Biochemist: The binder covers a surface where the strands and loops of a cupin meet a short helix. The target is a quercetin dioxygenase-like cupin family protein from Edaphobacter, or possibly one domain of it.

Target: MNKSEKVELLGVELEWKLTDAETNNQYCVLQATIPPGVMVPPHRHPDQEAFLVLEGAPEFALESPSGLEWCFAVPGEMINIPSMKLHGFRNPTTSDVRVLITCTPNLGRFFEDAGLPFVRESPYRHKIPSAAQIQRVMDISERYGHVYSTEKPGACKRGTGRFAVEKLLTHPTLSSVNRAYLF

Starting minibinder, 72 residues: SSEERKFRRLQVILKYYMMVLKDQFDSSYSDGSKKEAFKELKKVYKEYKKFAKKNGLENSISKFSDLDDLLD

Predicted structure:
């Protein structure tokens, strides 16, 4: 994959920052831009994957003792997804979310196979995928060992990490507050 | 089997649309895109109900009763 190549995958914009070739086939790094309202449904896969939040206030579907729940994350936070652990992702806010994804070369190859070339924005930048587009991606992802869940995550009530003391009114403005302060 | 995989896939697609269309907090999606998505959802739901009835799985349809309200 050319490092400057950008793809679109069901509304998520993906750009390689480090290719598998550049890391001796050990990992790759992509930047993901997730527009408002875009959701990656709960699923699991054997590939290791970690998210570093760069901008915005995304929510991750993560397992807890009470089931799958949406958990908010803040810039600077790293969210690690162990092999075969259920996870999902959404942008419930009014601005773009940006994250770095560090993952296995195999997951990077999935992004390359499933992604469509992304050369410019359209007037309807964030079109809801058609059923045919979803089915195509599911067909490809199943060859890479992805398994989707039909479990609906519980409402977001807490954070994913060190900034989880309160999620009150700071959620919509977390980037401005968090840039100024440490907890 | 091919039939079981198809059934599972339909359930996933239904849940996806339910979450995107019903649980939307804010969105850049246009009204036109949402209208097309509802059209797609209707087709998938009809196919899912047919499959469930053909295979004796009518009980699974009740898990999607929210769709009946949403698709009116």
């Amino acid at each position: 994959m050319n490092k400057s190549e950008k793809v679109e995958l069901l509304g998520v914009e993906l750009e390689w920052k480090l290719t598998d070739a550049e890391t001796n086939n050990q990992y790759c790094v992509l930047q993901a831009t997730i527009p408002p309202g875009v959701m990656v449904p709960p699923h699991r896969h054997p590939d290791q994957e970690a998210f570093l939040v760069l901008e915005g206030a995304p929510e991750f579907a993560l397992e807890s003792p009470s089931g799958l729940e949406w958990c908010f994350a803040v810039p600077g936070e790293m969210i690690n997804i162990p092999s075969m652990k259920l996870h999902g992702f959404r942008n419930p806010t009014t601005s773009d979310v940006r994250v770095l994804i560090t993952c296995t070369p195999n997951l990077g190859r999935f992004f390359e196979d499933a992604g469509l070339p992304f050369v410019r924005e359209s007037p309807y930048r964030h079109k809801i995928p058609s059923a045919a587009q979803i089915q195509r991606v599911m067909d490809i992802s199943e060859r890479y060992g992805h398994v989707y869940s039909t479990e609906k995550p519980g409402a977001c009530k807490r954070g994913t990490g060190r900034f989880a003391v309160e999620k009150l009114l700071t959620h919509p403005t977390l980037s401005s507050v968090n840039r100024a302060y440490l907890f | 089997s091919s039939e079981e995989r198809k059934f599972r896939r339909l359930q996933v697609i239904l849940k996806y649309y339910m979450m995107v269309l019903k649980d939307q907090f804010d969105s850049s999606y246009s009204d036109g895109s949402k209208k097309e998505a509802f059209k797609e959802l209707k087709k998938v739901y009809k196919e899912y109900k047919k499959f469930a009835k053909k295979n004796g799985l009518e009980n699974s349809i009740s898990k999607f009763s929210d769709l009946d309200d949403l698709l009116d």

Structural biologist: The binder's first helix lies across that surface, with the following loop and second helix alongside. All structures and binding effects here are model predictions, presumably sensible estimates but not measurements.

Biochemist: What happens with histidine in place of the binder's Tyr17 and tyrosine in place of its Phe25?

Structural biologist: The predicted effect is strongly negative. Tyr17 rests against the target's Ile128, Ala131 and Ile134 and hydrogen-bonds to the backbone of Pro129 and Ala131. Histidine keeps only the Pro129 bond, and the binder shifts. Phe25 hardly touches the target, so position 17 is the likelier cause.

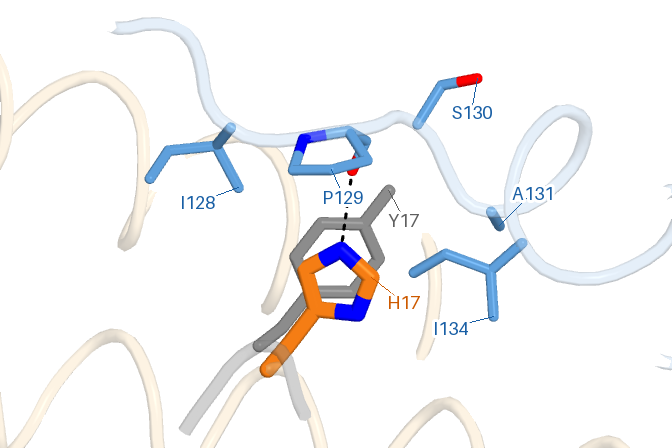
Histidine (orange) in place of Tyr17 (gray), with the target's Ile128, Pro129, Ala131 and Ile134 in blue. Only one of the repeated predictions is pictured each time, with dashes for its possible hydrogen bonds; the description keeps to bonds found in a majority of the models.

Biochemist: Alanine in place of Val20, with glutamate in place of Asp26?

Structural biologist: This variant is predicted to diminish binding. Alanine loses valine's contact with the target's Ile128, while neither acid makes steady contact. Lost nonpolar bulk is a plausible reason.

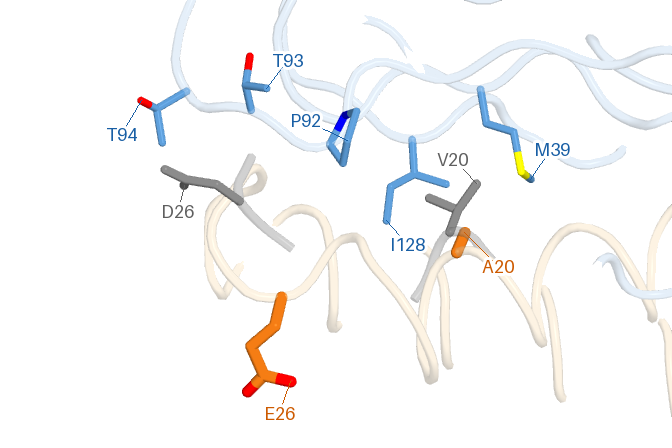
Alanine in place of Val20 and glutamate in place of Asp26, with the target's Met39, Pro92 and Ile128.

Biochemist: Histidine in place of Arg8, and aspartate in place of Glu40?

Structural biologist: The predicted effect is positive, making this the running best. Histidine preserves arginine's hydrogen bond to the backbone of the target's Tyr148. In the second helix, the shorter acid trades contact with the target's Ser130 for a hydrogen bond to Ala131's backbone. The binder's loop also gains hydrogen bonds, so credit cannot be assigned.

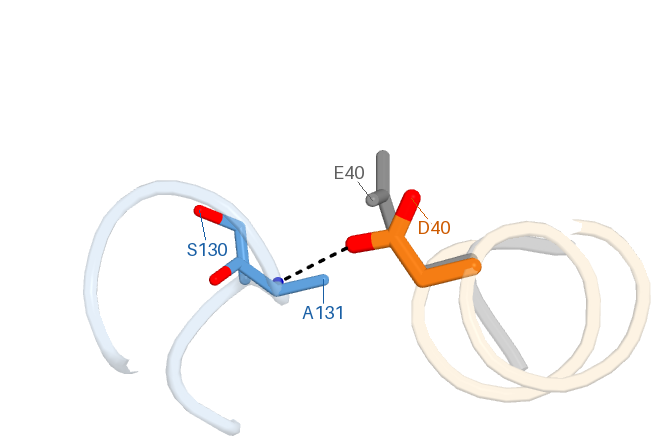
Aspartate in place of Glu40, beside the target's Ser130 and Ala131.

Biochemist: From there, tyrosine in place of Arg5 and leucine in place of Asp40?

Structural biologist: Together they are predicted to diminish binding. Tyrosine hydrogen-bonds to the target's Met138 and Asp139, but the salt bridges from Arg5 and Arg9 to its Glu142 disappear. Leucine cannot hydrogen-bond to the target's Ala131 as aspartate does. Either loss could matter.

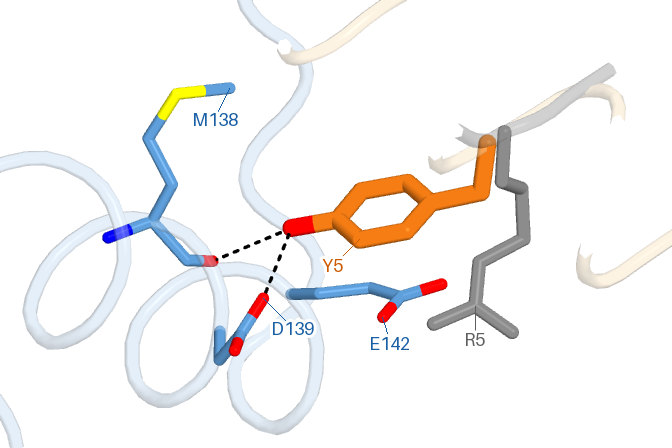
Tyrosine in place of Arg5, near the target's Met138, Asp139 and Glu142.

Biochemist: Glutamine in place of Met18, and leucine in place of Gln24?

Structural biologist: The predicted effect is neutral. Neither original residue makes steady contact. Leucine reaches the target's Gly37, Arg90 and Pro92, and glutamine grazes its Lys152, but the binder's Ile13 and Val20 lose contacts, perhaps offsetting that.

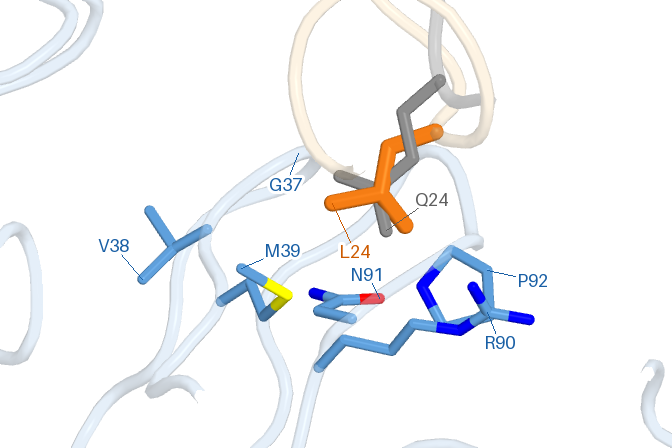
Leucine in place of Gln24, by the target's Gly37, Arg90 and Pro92.

Biochemist: Histidine in place of Arg9, with leucine in place of Ser28?

Structural biologist: Predicted binding holds steady. Histidine exchanges salt bridges with the target's Asp139 and Glu142 for hydrogen bonds to its Gln135 and Glu142, while the binder's Arg5 picks up Asp139. Leucine swaps serine's hydrogen bonds for contact with the target's Pro36 and Gly37.

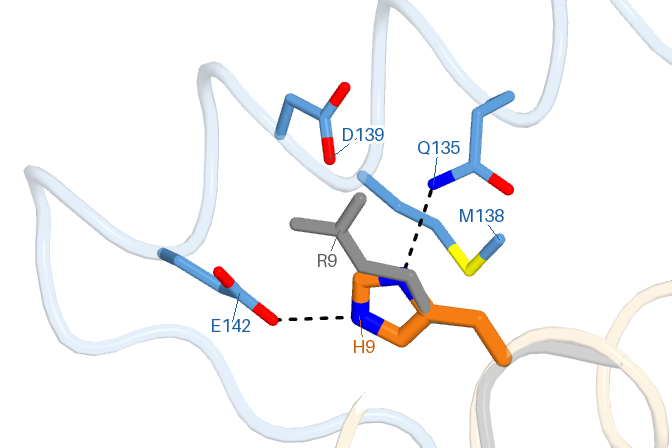
Histidine in place of Arg9, with the target's Gln135, Asp139 and Glu142.

Biochemist: Histidine in place of Arg9 again, with lysine in place of Ile13 and valine in place of Lys34?

Structural biologist: Again the predicted effect is neutral. His9 makes the same hydrogen bonds. Lysine's hydrocarbon stem lies along the target's Ala131, Ile134 and Met138, apparently standing in for isoleucine, and it hydrogen-bonds to Gln135. Position 34 stays peripheral.

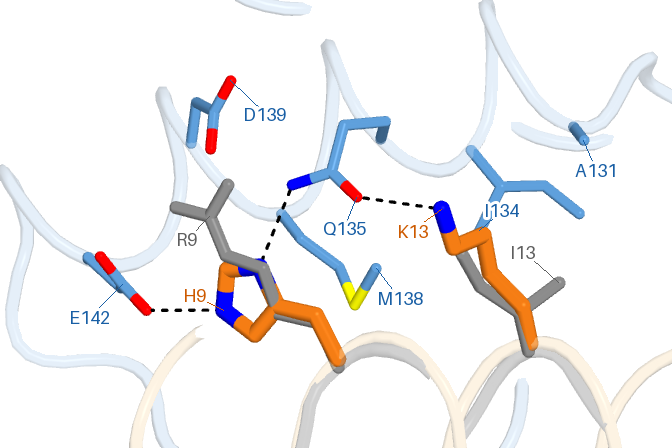
Histidine in place of Arg9 and lysine in place of Ile13, near the target's Ile134, Gln135, Met138 and Glu142.

Biochemist: Tryptophan in place of Arg9, and arginine in place of Tyr17?

Structural biologist: This is predicted to diminish binding sharply. No reliable arrangement emerges, so new contacts cannot be read. The pair removes salt bridges and puts a charge beside the target's isoleucines, and either could be responsible.

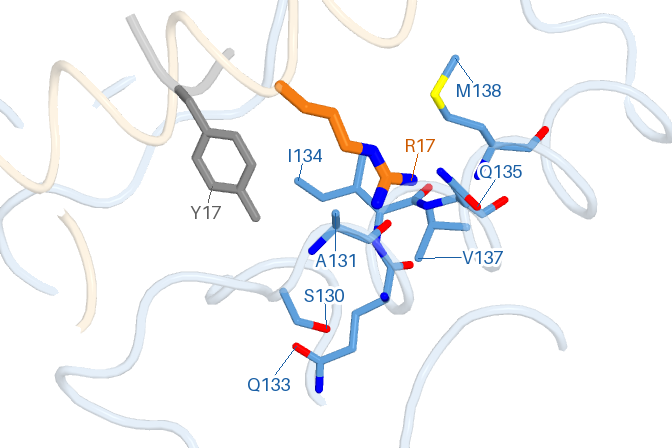
Arginine in place of Tyr17, overlaid on the earlier design's pose near the target's Ala131, Ile134 and Met138.

Biochemist: Histidine in place of Arg9, arginine in place of Lys15 and leucine in place of Gln24?

Structural biologist: These are predicted to boost binding, and all three join the running best. His9 bonds as before, and Leu24 now also touches the target's Met39. Where lysine only leans on the target's Thr150, arginine hydrogen-bonds to its backbone and lies against Lys152. His9 and Leu24 each appear in neutral variants, so Arg15 or the combination may be responsible.

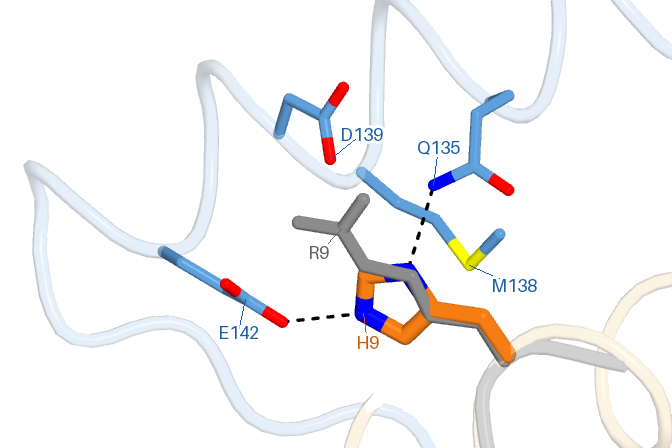
Histidine in place of Arg9, facing the target's Gln135, Met138 and Glu142.

Biochemist: On that design, phenylalanine in place of Tyr16 and leucine in place of Ser28?

Structural biologist: The predicted effect is negligible. Either ring sits against the target's Met39, Pro41, Pro129 and Ile134, suggesting the hydroxyl is dispensable. Leucine gives up a backbone hydrogen bond to the target's His126 for contacts around its Pro36 and Pro92.

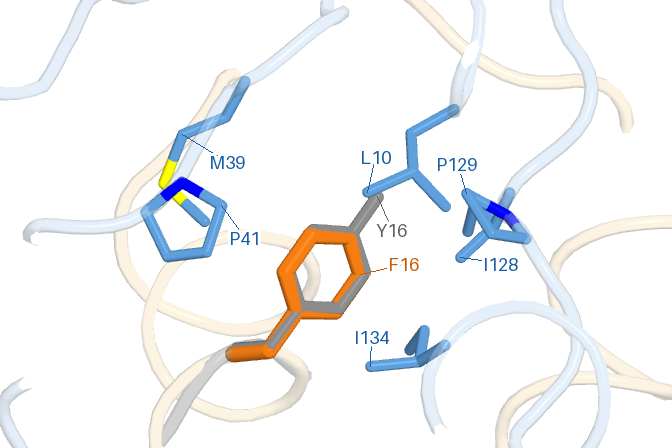
Phenylalanine in place of Tyr16, among the target's Met39, Pro41, Pro129 and Ile134.

Biochemist: Methionine in place of Gln11, with phenylalanine in place of Tyr16?

Structural biologist: Here the predicted effect is strongly negative. The binder shifts, and Phe16 leaves its niche, only brushing the target's Ile128. Gln11 scarcely reaches the target and methionine makes no steady contact, so the contacts do not explain the shift.

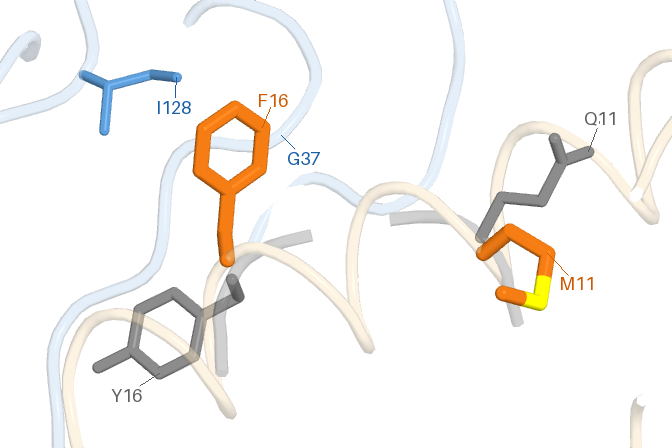
Methionine in place of Gln11 and phenylalanine in place of Tyr16, with the old binder overlaid on the new pose by the target's Gly37 and Ile128.

Biochemist: Histidine in place of Tyr17, threonine in place of Tyr29 and aspartate in place of Ser33?

Structural biologist: The trio is predicted to diminish binding greatly. His17 again keeps only its bond to the target's Pro129. Threonine loses Tyr29's hold on the target's Gly37 and His126 through Ile128, aspartate loses serine's bond to that isoleucine's backbone, and the binder shifts.

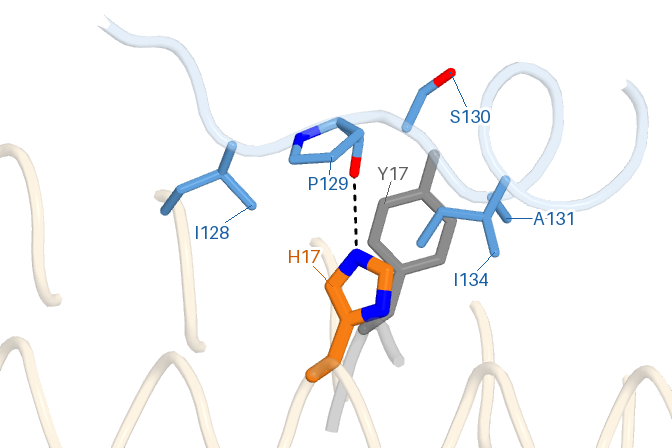
Histidine in place of Tyr17, beside the target's Ile128, Pro129, Ala131 and Ile134.

Biochemist: Phenylalanine in place of Tyr16, alanine in place of Ser33 and leucine in place of Val44?

Structural biologist: The predicted effect is negative. Phe16 stays seated and leucine gains contact with the target's Ala131. Alanine, however, has no hydroxyl, and the bond to the target's Ile128 vanishes, which may explain the decline.

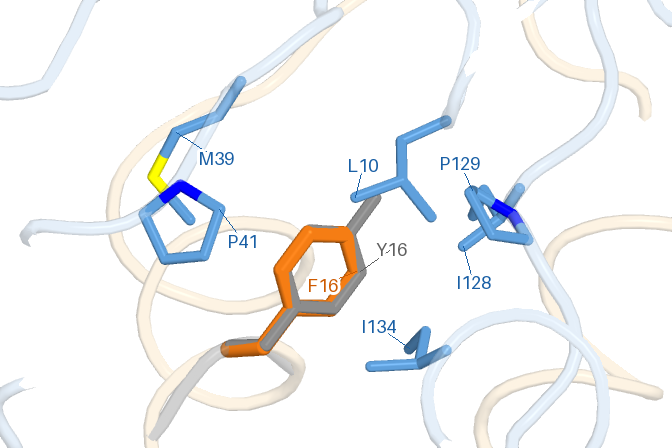
Phenylalanine in place of Tyr16, near the target's Met39, Pro41 and Ile134.

Biochemist: Phenylalanine in place of both Tyr29 and Ser33, and glutamine in place of Asp40?

Structural biologist: That is predicted to diminish binding. Glutamine retains the bond to the target's Ala131, but the bonds to its Gly37 and Ile128 go. Phe33 takes over Tyr29's contacts along the target's His126 through Ile128, apparently without making up for them.

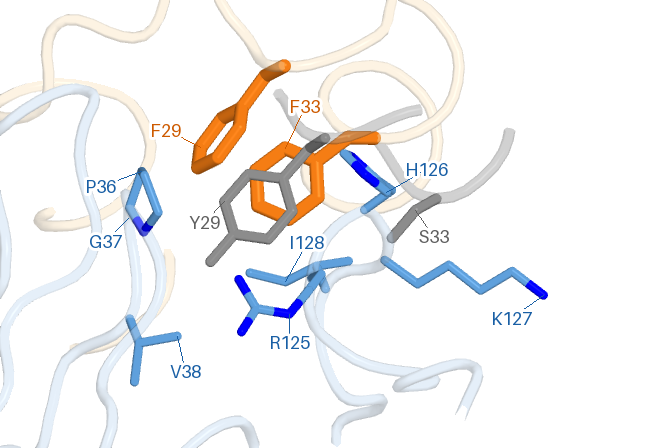
Phenylalanine in place of Tyr29 and Ser33, by the target's Gly37, His126, Lys127 and Ile128.

Biochemist: Leucine in place of Ser28, with glutamate in place of Ser30?

Structural biologist: Predicted binding is essentially unchanged. Leucine adds contact around the target's Pro36, and glutamate settles against its His126 and Lys127. The binder's Tyr29 loses those last two contacts, so this looks like an even trade.

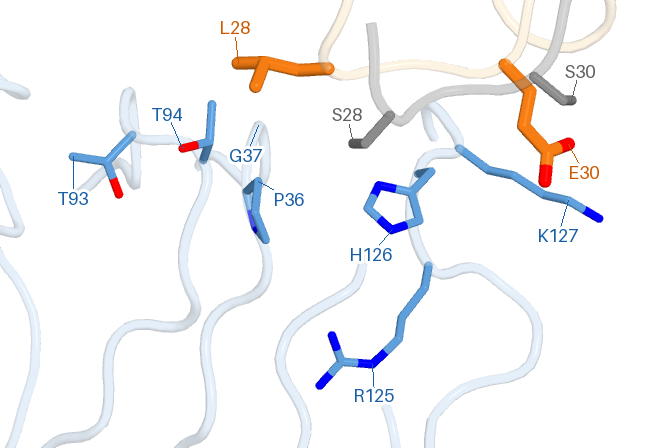
Leucine in place of Ser28 and glutamate in place of Ser30, near the target's Pro36, His126 and Lys127.

Biochemist: Valine in place of Tyr17, glutamate in place of Asp40 and lysine in place of Val44?

Structural biologist: The predicted effect is severely negative. The binder adopts a different pose, with valine on the target's Tyr27 and glutamate near its Asn24. Valine cannot supply tyrosine's reach or hydroxyl, a likely factor, though the other mutations may contribute.

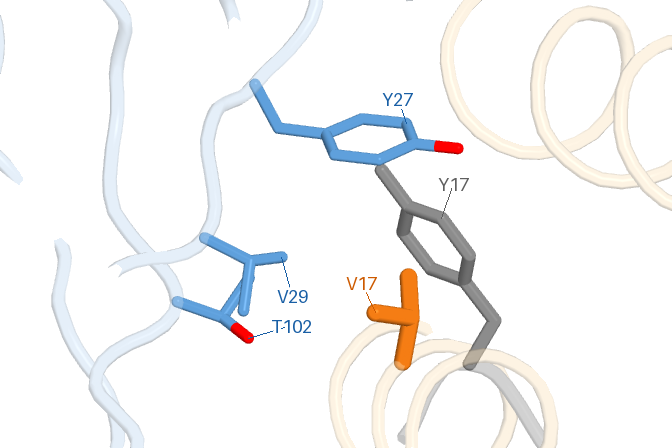
Valine in place of Tyr17, with the old binder overlaid on the new pose by the target's Tyr27, Val29 and Thr102.

Biochemist: Phenylalanine in place of Tyr16, and glutamine in place of Met18?

Structural biologist: The predicted effect is neutral. Phenylalanine keeps all of tyrosine's neighbors, and glutamine's new contact with the target's Lys152 brings no evident benefit.

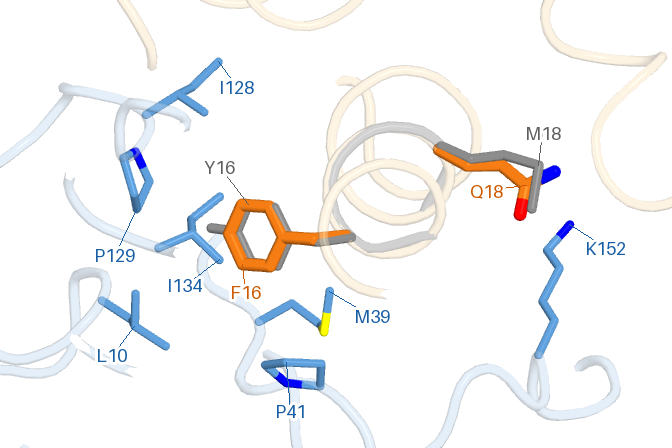
Phenylalanine in place of Tyr16 and glutamine in place of Met18, with the target's Met39, Pro41, Ile134 and Lys152.

Biochemist: Which design comes out best overall?

Structural biologist: The one carrying His8, His9, Arg15, Leu24 and Asp40. Its interface is confidently modelled, and it is predicted to bind far better than the start.

Its sequence: SSEERKFHHLQVILRYYMMVLKDLFDSSYSDGSKKEAFKDLKKVYKEYKKFAKKNGLENSISKFSDLDDLLD

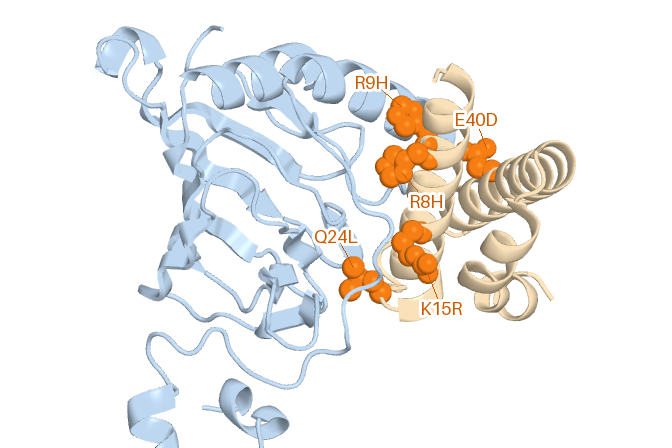
The final complex, with the target pale blue, the binder pale orange and the side chains that differ from the start as orange spheres.

Biochemist: So what does this target want from a binder?

Structural biologist: The predictions favor a nonpolar center ringed by hydrogen bonds to the target's backbone. Binder position 17 appears to need tyrosine, which supplies both, though it is never mutated alone. An aromatic ring at 16 and valine at 20 cover the patch around the target's Met39, and leucine at 24 extends that cover. Tyr29, Ser33 and Asp40 bond to the target's Gly37, Ile128 and Ala131, and His8 and Arg15 to its Tyr148 and Thr150. Arg5 and His9 suit its acidic Asp139 and Glu142.

The predictions argue against smaller or charged residues at 17, shrinking Val20, and dropping the hydroxyls at 29 and 33. Extra contacts at positions 18, 28 and 30 bring no predicted gain.